Designing an antibody Fv against a Leptolyngbya TNase-like protein

The target is a TNase-like domain-containing protein from an unclassified Leptolyngbya, and the sequence used may be just one domain of it. The site spans strands, helices and loops, mixing hydrophobic side chains with several acidic ones.

Target sequence: MRLCGIDAPALGQPIGNDAREKLRSLIYAAGNQVILVPSERDQNGQLLAEVFVTAGKGTEEEKLLNYEMVQAGMARHYKEYSDRCPNGGEILAEAEQEAKAKHLGLWTKR

Starting binder: VH: QVQLVQSGGGVVQPGRSLKLSCLASGYGKSFVPLNWVKQRPGRGLEWIGRINVTFDYTHYNQDFKDRFTISRDKSKNTLYLQMNSLRPEDTAVYYCARSKRNVFLDWGQGTLVTVSS VL: DIQMTQSPSTLSASVGDRVTITCKASENIFNQLSWYQQKPGKAPKLLIYGASKLRTGVPSRFSGSGSGTDFTLTISSLQPDDFATYYCGQGVTRHLTFGQGTKVEVK

The two are predicted to dock like this:
Amino acid sequence: MRLCGIDAPALGQPIGNDAREKLRSLIYAAGNQVILVPSERDQNGQLLAEVFVTAGKGTEEEKLLNYEMVQAGMARHYKEYSDRCPNGGEILAEAEQEAKAKHLGLWTKR
Amino acid sequence: QVQLVQSGGGVVQPGRSLKLSCLASGYGKSFVPLNWVKQRPGRGLEWIGRINVTFDYTHYNQDFKDRFTISRDKSKNTLYLQMNSLRPEDTAVYYCARSKRNVFLDWGQGTLVTVSS
Amino acid sequence: DIQMTQSPSTLSASVGDRVTITCKASENIFNQLSWYQQKPGKAPKLLIYGASKLRTGVPSRFSGSGSGTDFTLTISSLQPDDFATYYCGQGVTRHLTFGQGTKVEVK
Repeated sequence: MRLCGIDAPALGQPIGNDAREKLRSLIYAAGNQVILVPSERDQNGQLLAEVFVTAGKGTEEEKLLNYEMVQAGMARHYKEYSDRCPNGGEILAEAEQEAKAKHLGLWTKR
Repeated sequence: QVQLVQSGGGVVQPGRSLKLSCLASGYGKSFVPLNWVKQRPGRGLEWIGRINVTFDYTHYNQDFKDRFTISRDKSKNTLYLQMNSLRPEDTAVYYCARSKRNVFLDWGQGTLVTVSS
Repeated sequence: DIQMTQSPSTLSASVGDRVTITCKASENIFNQLSWYQQKPGKAPKLLIYGASKLRTGVPSRFSGSGSGTDFTLTISSLQPDDFATYYCGQGVTRHLTFGQGTKVEVK
């Protein structure tokens, strides 16, 4: 299963381990419970999905992991495939612009 | 508890405009889109579009995008549907509805719009 | 856009009958299908989401099944409160779509 509309750095690249740790921390904070909203399968049969977690205990608020990863600078918006995502690619584009403006993760100038 | 209270409907002549309101409370703060849905008398449901209140992005059914605009007023917790160049086929009940992961969980009571000479 | 087709358009039934309504999607929607009930003059009401999950407070005589493109809503023993119009809706794409509705009316 892959996150719809985003492209995360590979493991072993400078940011790839940080991206995986960010994803794990978001899932852990939600009690290791995720809600999948599938959108399609890729050519290898992998499910593409939007993935939600709770924003906190005792609330109905949710976070979209696809968005959180891009906003933190841990993934890129993959606009060629984001138009089929249930929430669309526009929110991912906005998140990417914010991450760039704040020089987060992938957008760090050093 | 989510509540959606609608207002702003009525009888209007073709070619005129009308703005519908939906006062929304208890709808949460993230990824809880608010939607407009049309239902002509004796007909089925037709999704018009939505606004994601976290991001203020709108998505439209293309059949409505040229004449209808969805907006909101954050300070009043109010969702709007601006309907322009109204036609007789726009005569319908209009619902506002809260969705979660594209499932319509809560619906307003509906607002009747009648477009006639 | 994904087309949703319900059948039948209208059915007549008596209290106690087993009622089955089908919904077919024009392409794979996985389990992203919901069922709504609407009575005259009222807003629609969510019954089932995720193809088979009952919303809290919905009577257990309602059930949903199916995946992919073919889905079924079943009322195991029709009650007077169940005479209404039923709609399916898909949640996979940005352009949300509904079936045309199935009216369940008294025989």

All structures and effects on binding described here are computed, not measured. Binder residues are marked HC (heavy chain) or LC (light chain), and unmarked residues belong to the target. Numbering runs sequentially along each chain rather than following an antibody scheme. Each step is compared with the baseline, the best design so far.

1. Might the HC R101A variant be expected to bind the target more poorly? Yes, far poorer binding is expected. In CDR-H3, HC Arg101 lies against Ile35, Val37 and Phe52 and forms a salt bridge with Glu62. Alanine has neither the reach nor the charge for this, which probably explains why the variant cannot be placed reliably on the target. The starting design remains the baseline.

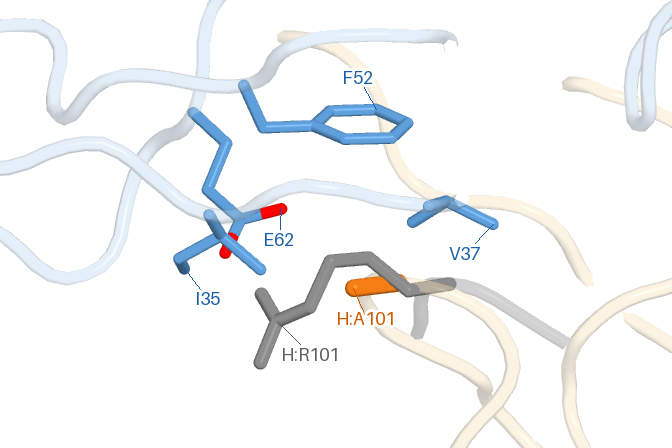
HC R101A near Ile35, Val37, Phe52 and Glu62, with the old side chain gray, the new one orange and target residues blue. Dashes in these pictures mark polar contacts in a single prediction; only those that persist from model to model count as bonds in the text.

2. Do HC F55I, HC R101Y and LC F30D together weaken or strengthen the association with the target? They are predicted to weaken it greatly, leaving no dependable arrangement. In the baseline, HC Phe55 rests on Tyr67 and Ile91, while LC Phe30 covers Pro38, Ser39, Glu40, Arg41 and Leu47. Both rings disappear along with the charge of HC Arg101, so the blame cannot be divided. The set is dropped.

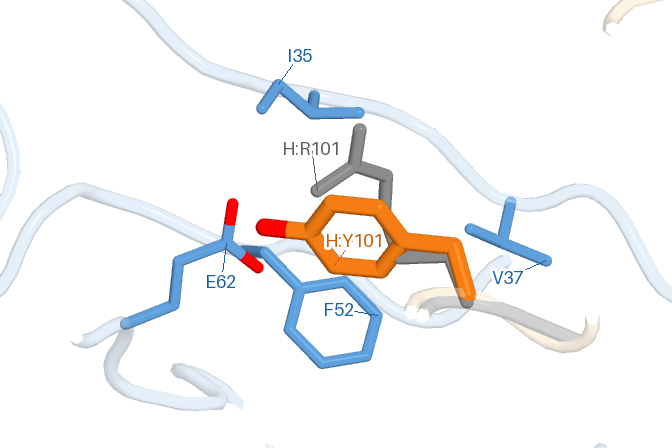
HC R101Y, laid onto the earlier design's pose, with Ile35, Val37, Phe52 and Glu62.

3. Would you expect HC F31M to destabilise the complex? No, the complex is likely stabilised. HC Phe31 in CDR-H1 contacts the hydrophobic group of Phe52, Leu64, Tyr67 and Ile91, whereas the more flexible methionine makes no persistent contact. HC Phe55 now also reaches Glu94, but the contacts do not really explain the gain. This variant becomes the baseline.

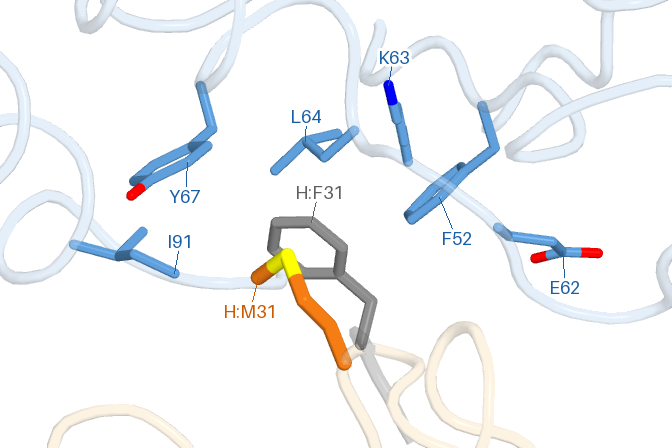
HC F31M with Phe52, Glu62, Lys63, Leu64, Tyr67 and Ile91.

4. Might the variant with HC S30N and LC Q32R be expected to bind more poorly? Yes, poorer binding is expected. HC Asn30 touches Glu61 as the serine does, and LC Arg32 keeps the glutamine's contacts with Val37 and Pro38. HC Arg98 even gains a salt bridge to Glu60. A charge beside two nonpolar residues may be costly, but the contacts show no clear cause. Neither substitution is kept.

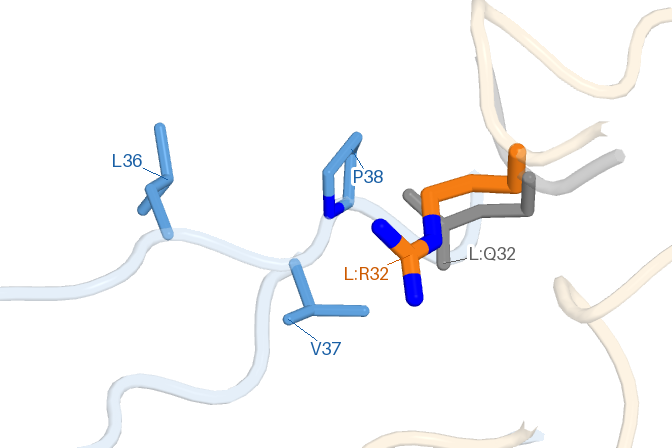
LC Q32R with Leu36, Val37 and Pro38.

5. Does combining HC G28L with LC R94K weaken or strengthen the association? It strengthens it in the model. HC position 28 makes no lasting contact either way. In CDR-L3, LC Arg94 touches Asp83 and Gly88 and pairs with Glu90, whereas lysine forms salt bridges with both Asp83 and Glu90. Elsewhere, HC Lys29 meets Glu61, and hydrogen bonds join HC His59 to Glu90 and HC Asn102 to the Pro86 backbone. The extra charge pairing may help, though its share is unknown. Both substitutions enter the baseline.

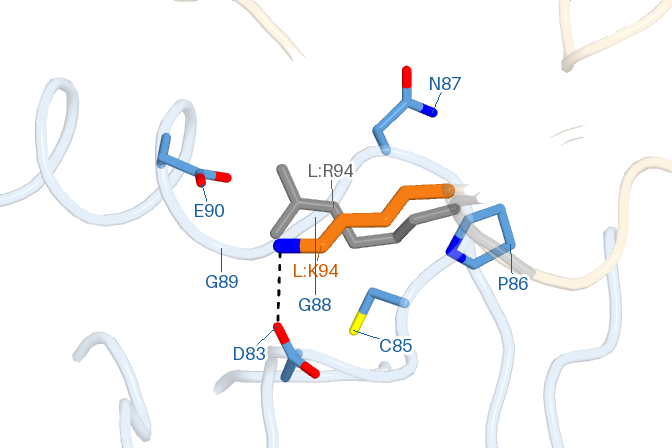
LC R94K with Asp83, Glu90 and the loop from Cys85 to Gly89.

6. Would you expect HC H59Q, HC R101F and LC V92I to destabilise the complex? Yes, it is likely destabilised severely, and its geometry becomes uncertain. In the baseline, HC His59 hydrogen-bonds to Glu90 and LC Val92 sits against Ser39. Phenylalanine at HC position 101 could offer a nonpolar surface but cannot pair with Glu62, a plausible contributor given step 1. The baseline stands.

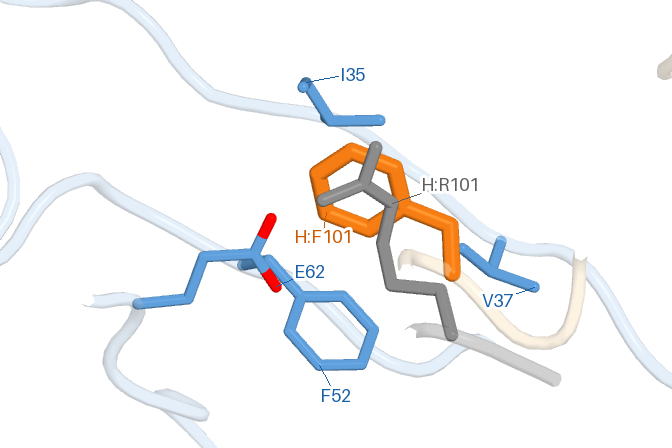
HC R101F with Ile35, Val37, Phe52 and Glu62.

7. Might a variant carrying HC N52W, HC H59L and HC K100N be expected to bind more poorly? Yes, much poorer binding is expected, with no trustworthy fit. HC Lys100 forms a salt bridge with Glu62 and a hydrogen bond to the Glu60 backbone, and asparagine is shorter and uncharged. Leucine cannot reproduce the bond from HC His59 to Glu90, and tryptophan adds bulk where HC Asn52 only grazes Ile91. Any of these could matter, and none is retained.

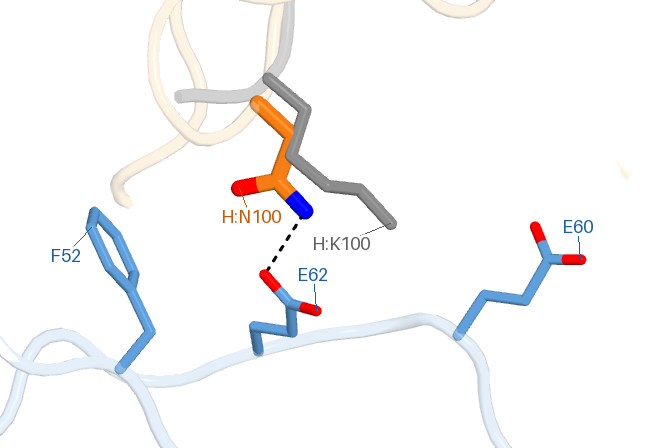
HC K100N with Phe52, Glu60 and Glu62.

8. Do HC N52S, LC V92K and LC T93D weaken or strengthen the association? The prediction is a sharp weakening, without a convincing binding position. The original contacts are modest: HC Asn52 brushes Ile91, LC Val92 meets Ser39, and LC Thr93 skims Arg84 and Pro86. Two new charges side by side may disturb CDR-L3, but these light contacts do not settle the cause. The baseline is unchanged.

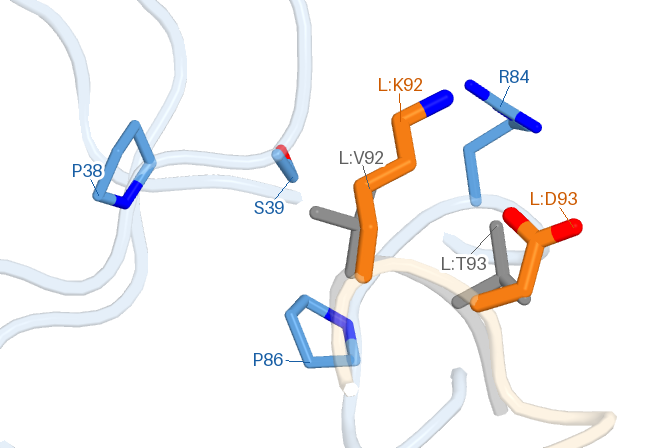
LC V92K and LC T93D, laid onto the earlier design's pose, with Pro38, Ser39, Arg84 and Pro86.

9. Would you expect HC F55D, HC R101L and LC G91Q to destabilise the complex? Yes, it is likely far less stable and cannot be modelled with confidence. Aspartate puts a negative charge where HC Phe55 lies on Tyr67, Ile91 and the acidic Glu94. Leucine forfeits the HC Arg101 salt bridge, and glutamine adds a side chain where LC Gly91 just reaches Pro86. Each is a possible cause, and all are discarded.

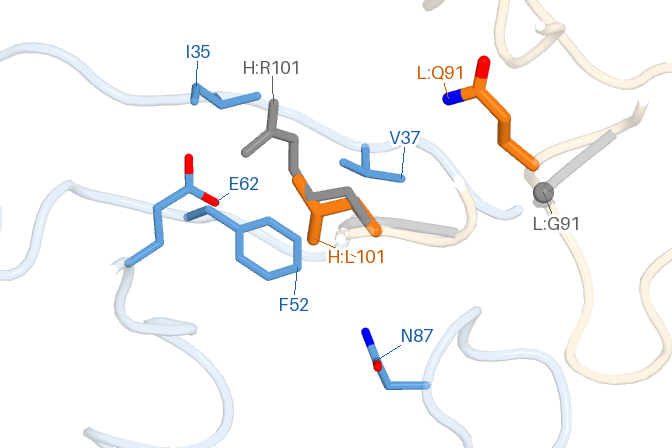
HC R101L and LC G91Q, laid onto the earlier design's pose, with Ile35, Val37, Phe52, Glu62 and Asn87.

10. Might the variant with HC P33H, HC F55H and HC Y57K be expected to bind more poorly? No, it should bind better. Unlike the proline, HC His33 reaches the target, touching Asn87 and hydrogen-bonding to Glu90. In CDR-H2, HC His55 keeps a ring on Tyr67 and Ile91 but leaves Glu94, while HC Lys57 keeps the tyrosine's contact with Glu90 but not Ile91. HC Ser30 gains hydrogen bonds to Glu61 and the Glu62 backbone, and HC Met31 meets Phe52, although HC His59 and LC Lys94 lose their bonds to Glu90. Polar and basic groups plausibly suit this acidic helix. All three substitutions are carried forward.

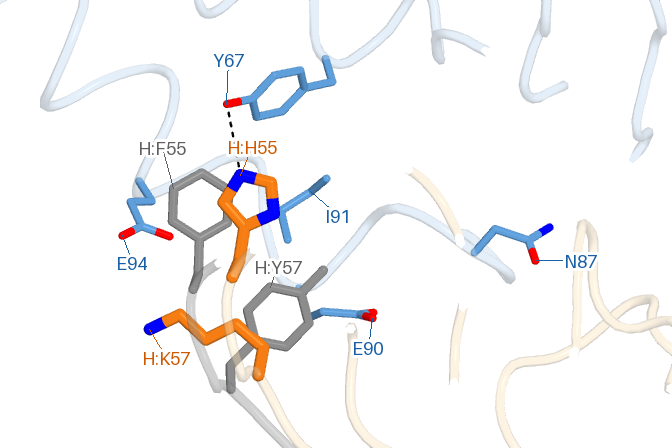
HC F55H and HC Y57K with Tyr67, Asn87, Glu90, Ile91 and Glu94.

11. Does HC N102G weaken or strengthen the association? It is predicted to do neither. The hydrogen bond from HC Asn102 to the Pro86 backbone goes, but glycine preserves the main-chain bond to Asn87. LC Lys94 meanwhile trades contact with Cys85 for Asp83. The asparagine side chain thus appears dispensable, though with nothing gained it stays in the baseline.

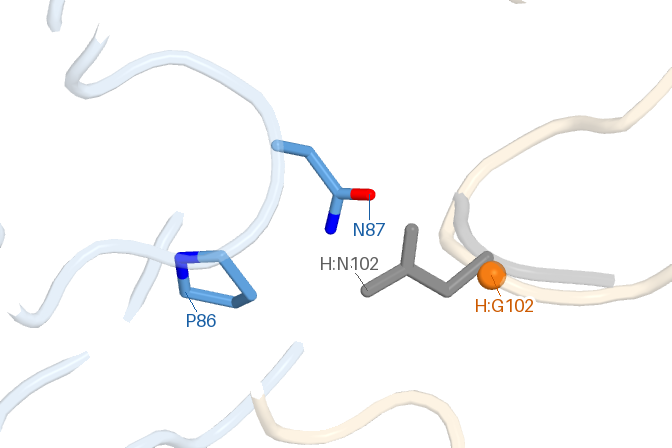
HC N102G with Pro86 and Asn87.

12. Would you expect HC K100G, HC R101K and LC F30I to destabilise the complex? Yes, marked destabilisation is likely, and no reliable structure emerges. Glycine removes one of the two charges paired with Glu62. Lysine keeps the other but lacks arginine's flat guanidinium group, and isoleucine lacks the broad ring that LC Phe30 spreads across the Pro38 to Arg41 strand. The separate effects are unresolved, and the baseline holds.

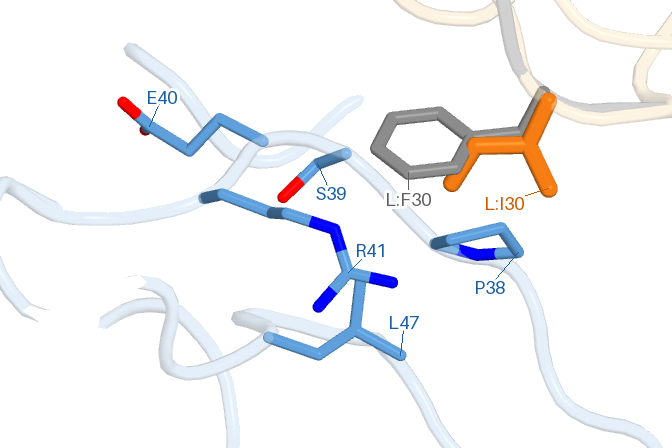
LC F30I, laid onto the earlier design's pose, with Pro38, Ser39, Glu40, Arg41 and Leu47.

13. Might the variant with HC K100I, LC F30Q and LC V92P be expected to bind more poorly? Yes, it should bind far more poorly, and its placement is uncertain. HC Arg101 survives, but isoleucine cannot replace the HC Lys100 salt bridge to Glu62. Glutamine swaps the LC Phe30 ring for a polar chain, and proline may reshape CDR-L3 beside Ser39. The combination is set aside.

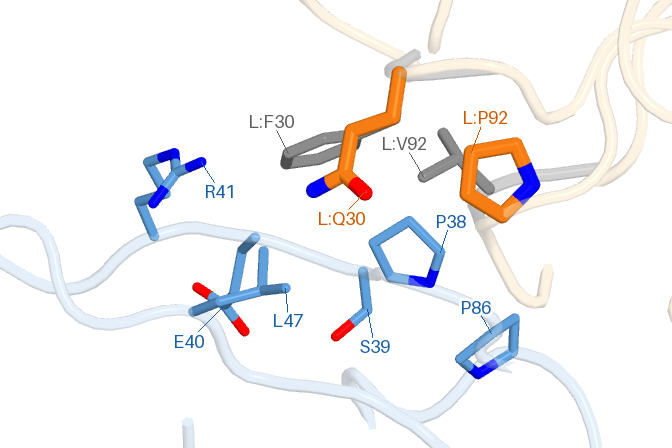
LC F30Q and LC V92P, laid onto the earlier design's pose, with Pro38 to Arg41, Leu47 and Pro86.

14. Do HC N52L, LC K53N and LC H95D weaken or strengthen the association? They strengthen it, according to the model. HC Asn52 only skims Glu90 and Ile91, whereas leucine settles against Ile91. Neither LC position contacts the target consistently, before or after. HC Ser30 gains contact with Glu62, HC Met31 trades Lys63 for Asn87, and LC Lys94 bonds to the Asp83 backbone. Hydrogen bonds from HC Ser30 to Glu61 and HC His33 to Glu90 are lost. Better hydrophobic contact is a reasonable but unproven explanation, and all three join the baseline.

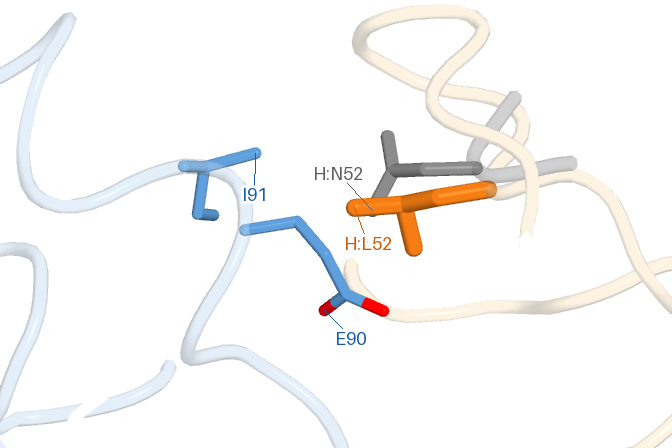
HC N52L with Glu90 and Ile91.

15. Would you expect HC M31V, HC N102Y and LC K94Y to destabilise the complex? Yes, it is likely destabilised greatly, with no well-defined fit. HC Met31 by now contacts Phe52, Leu64, Asn87 and Ile91, which the shorter valine may not span. Tyrosine cannot supply the LC Lys94 salt bridge to Asp83, and at HC position 102 it may crowd Pro86 and Asn87. None is adopted.

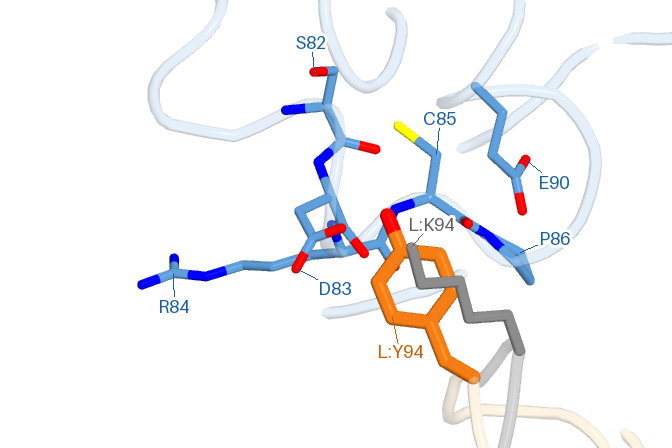
LC K94Y, laid onto the earlier design's pose, with Ser82 to Pro86 and Glu90.

16. Might the HC T58I variant be expected to bind more poorly? No, binding should be similar. Neither threonine nor isoleucine at this CDR-H2 position makes steady contact with the target, which probably explains the indifference. The baseline keeps threonine.

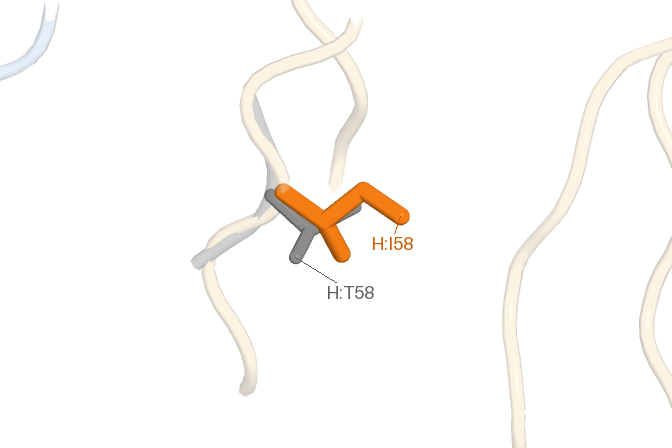
HC T58I, with no target residue close enough to be drawn.

The best design is the one from step 14, predicted to bind far better than the start and with a confidently modelled interface. It carries HC G28L, F31M, P33H, N52L, F55H and Y57K, plus LC K53N, R94K and H95D.

Final binder: VH: QVQLVQSGGGVVQPGRSLKLSCLASGYLKSMVHLNWVKQRPGRGLEWIGRILVTHDKTHYNQDFKDRFTISRDKSKNTLYLQMNSLRPEDTAVYYCARSKRNVFLDWGQGTLVTVSS VL: DIQMTQSPSTLSASVGDRVTITCKASENIFNQLSWYQQKPGKAPKLLIYGASNLRTGVPSRFSGSGSGTDFTLTISSLQPDDFATYYCGQGVTKDLTFGQGTKVEVK

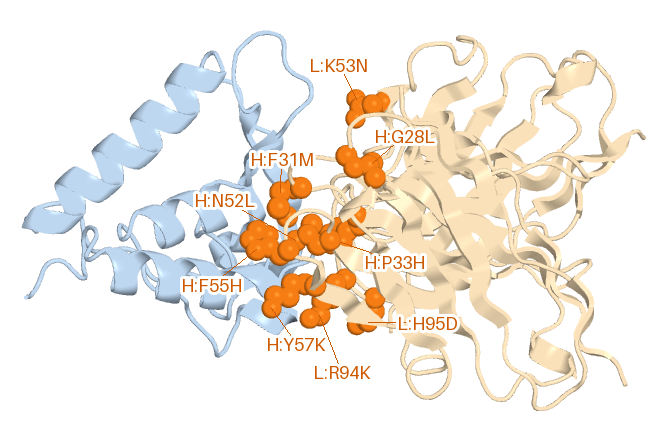
The final complex, with the target pale blue, the binder pale orange and side chains that differ from the start as orange spheres.

The predictions favor positive charges facing the target's acidic residues. The clearest case is HC Arg101, which combines a salt bridge to Glu62 with contact across Ile35, Val37 and Phe52. In the final model, HC Lys100 also pairs with Glu62, LC Lys94 with Asp83, HC Arg50 with Glu90 and HC Lys57 with Glu94.

Around Ile91, they favor flexible methionine at HC position 31, leucine at HC position 52 and a ring at HC position 55, where histidine also hydrogen-bonds to Tyr67. The strand around Ser39 appears to suit the aromatic LC Phe30 and the small LC Val92.

Above all, the predictions argue against replacing HC Arg101. They also caution against removing the charge of HC Lys100 or LC Lys94, losing the LC Phe30 ring or altering LC Val92, although those changes occur only alongside others. Glycine at HC position 102 and isoleucine at HC position 58 appear tolerated but offer no predicted gain.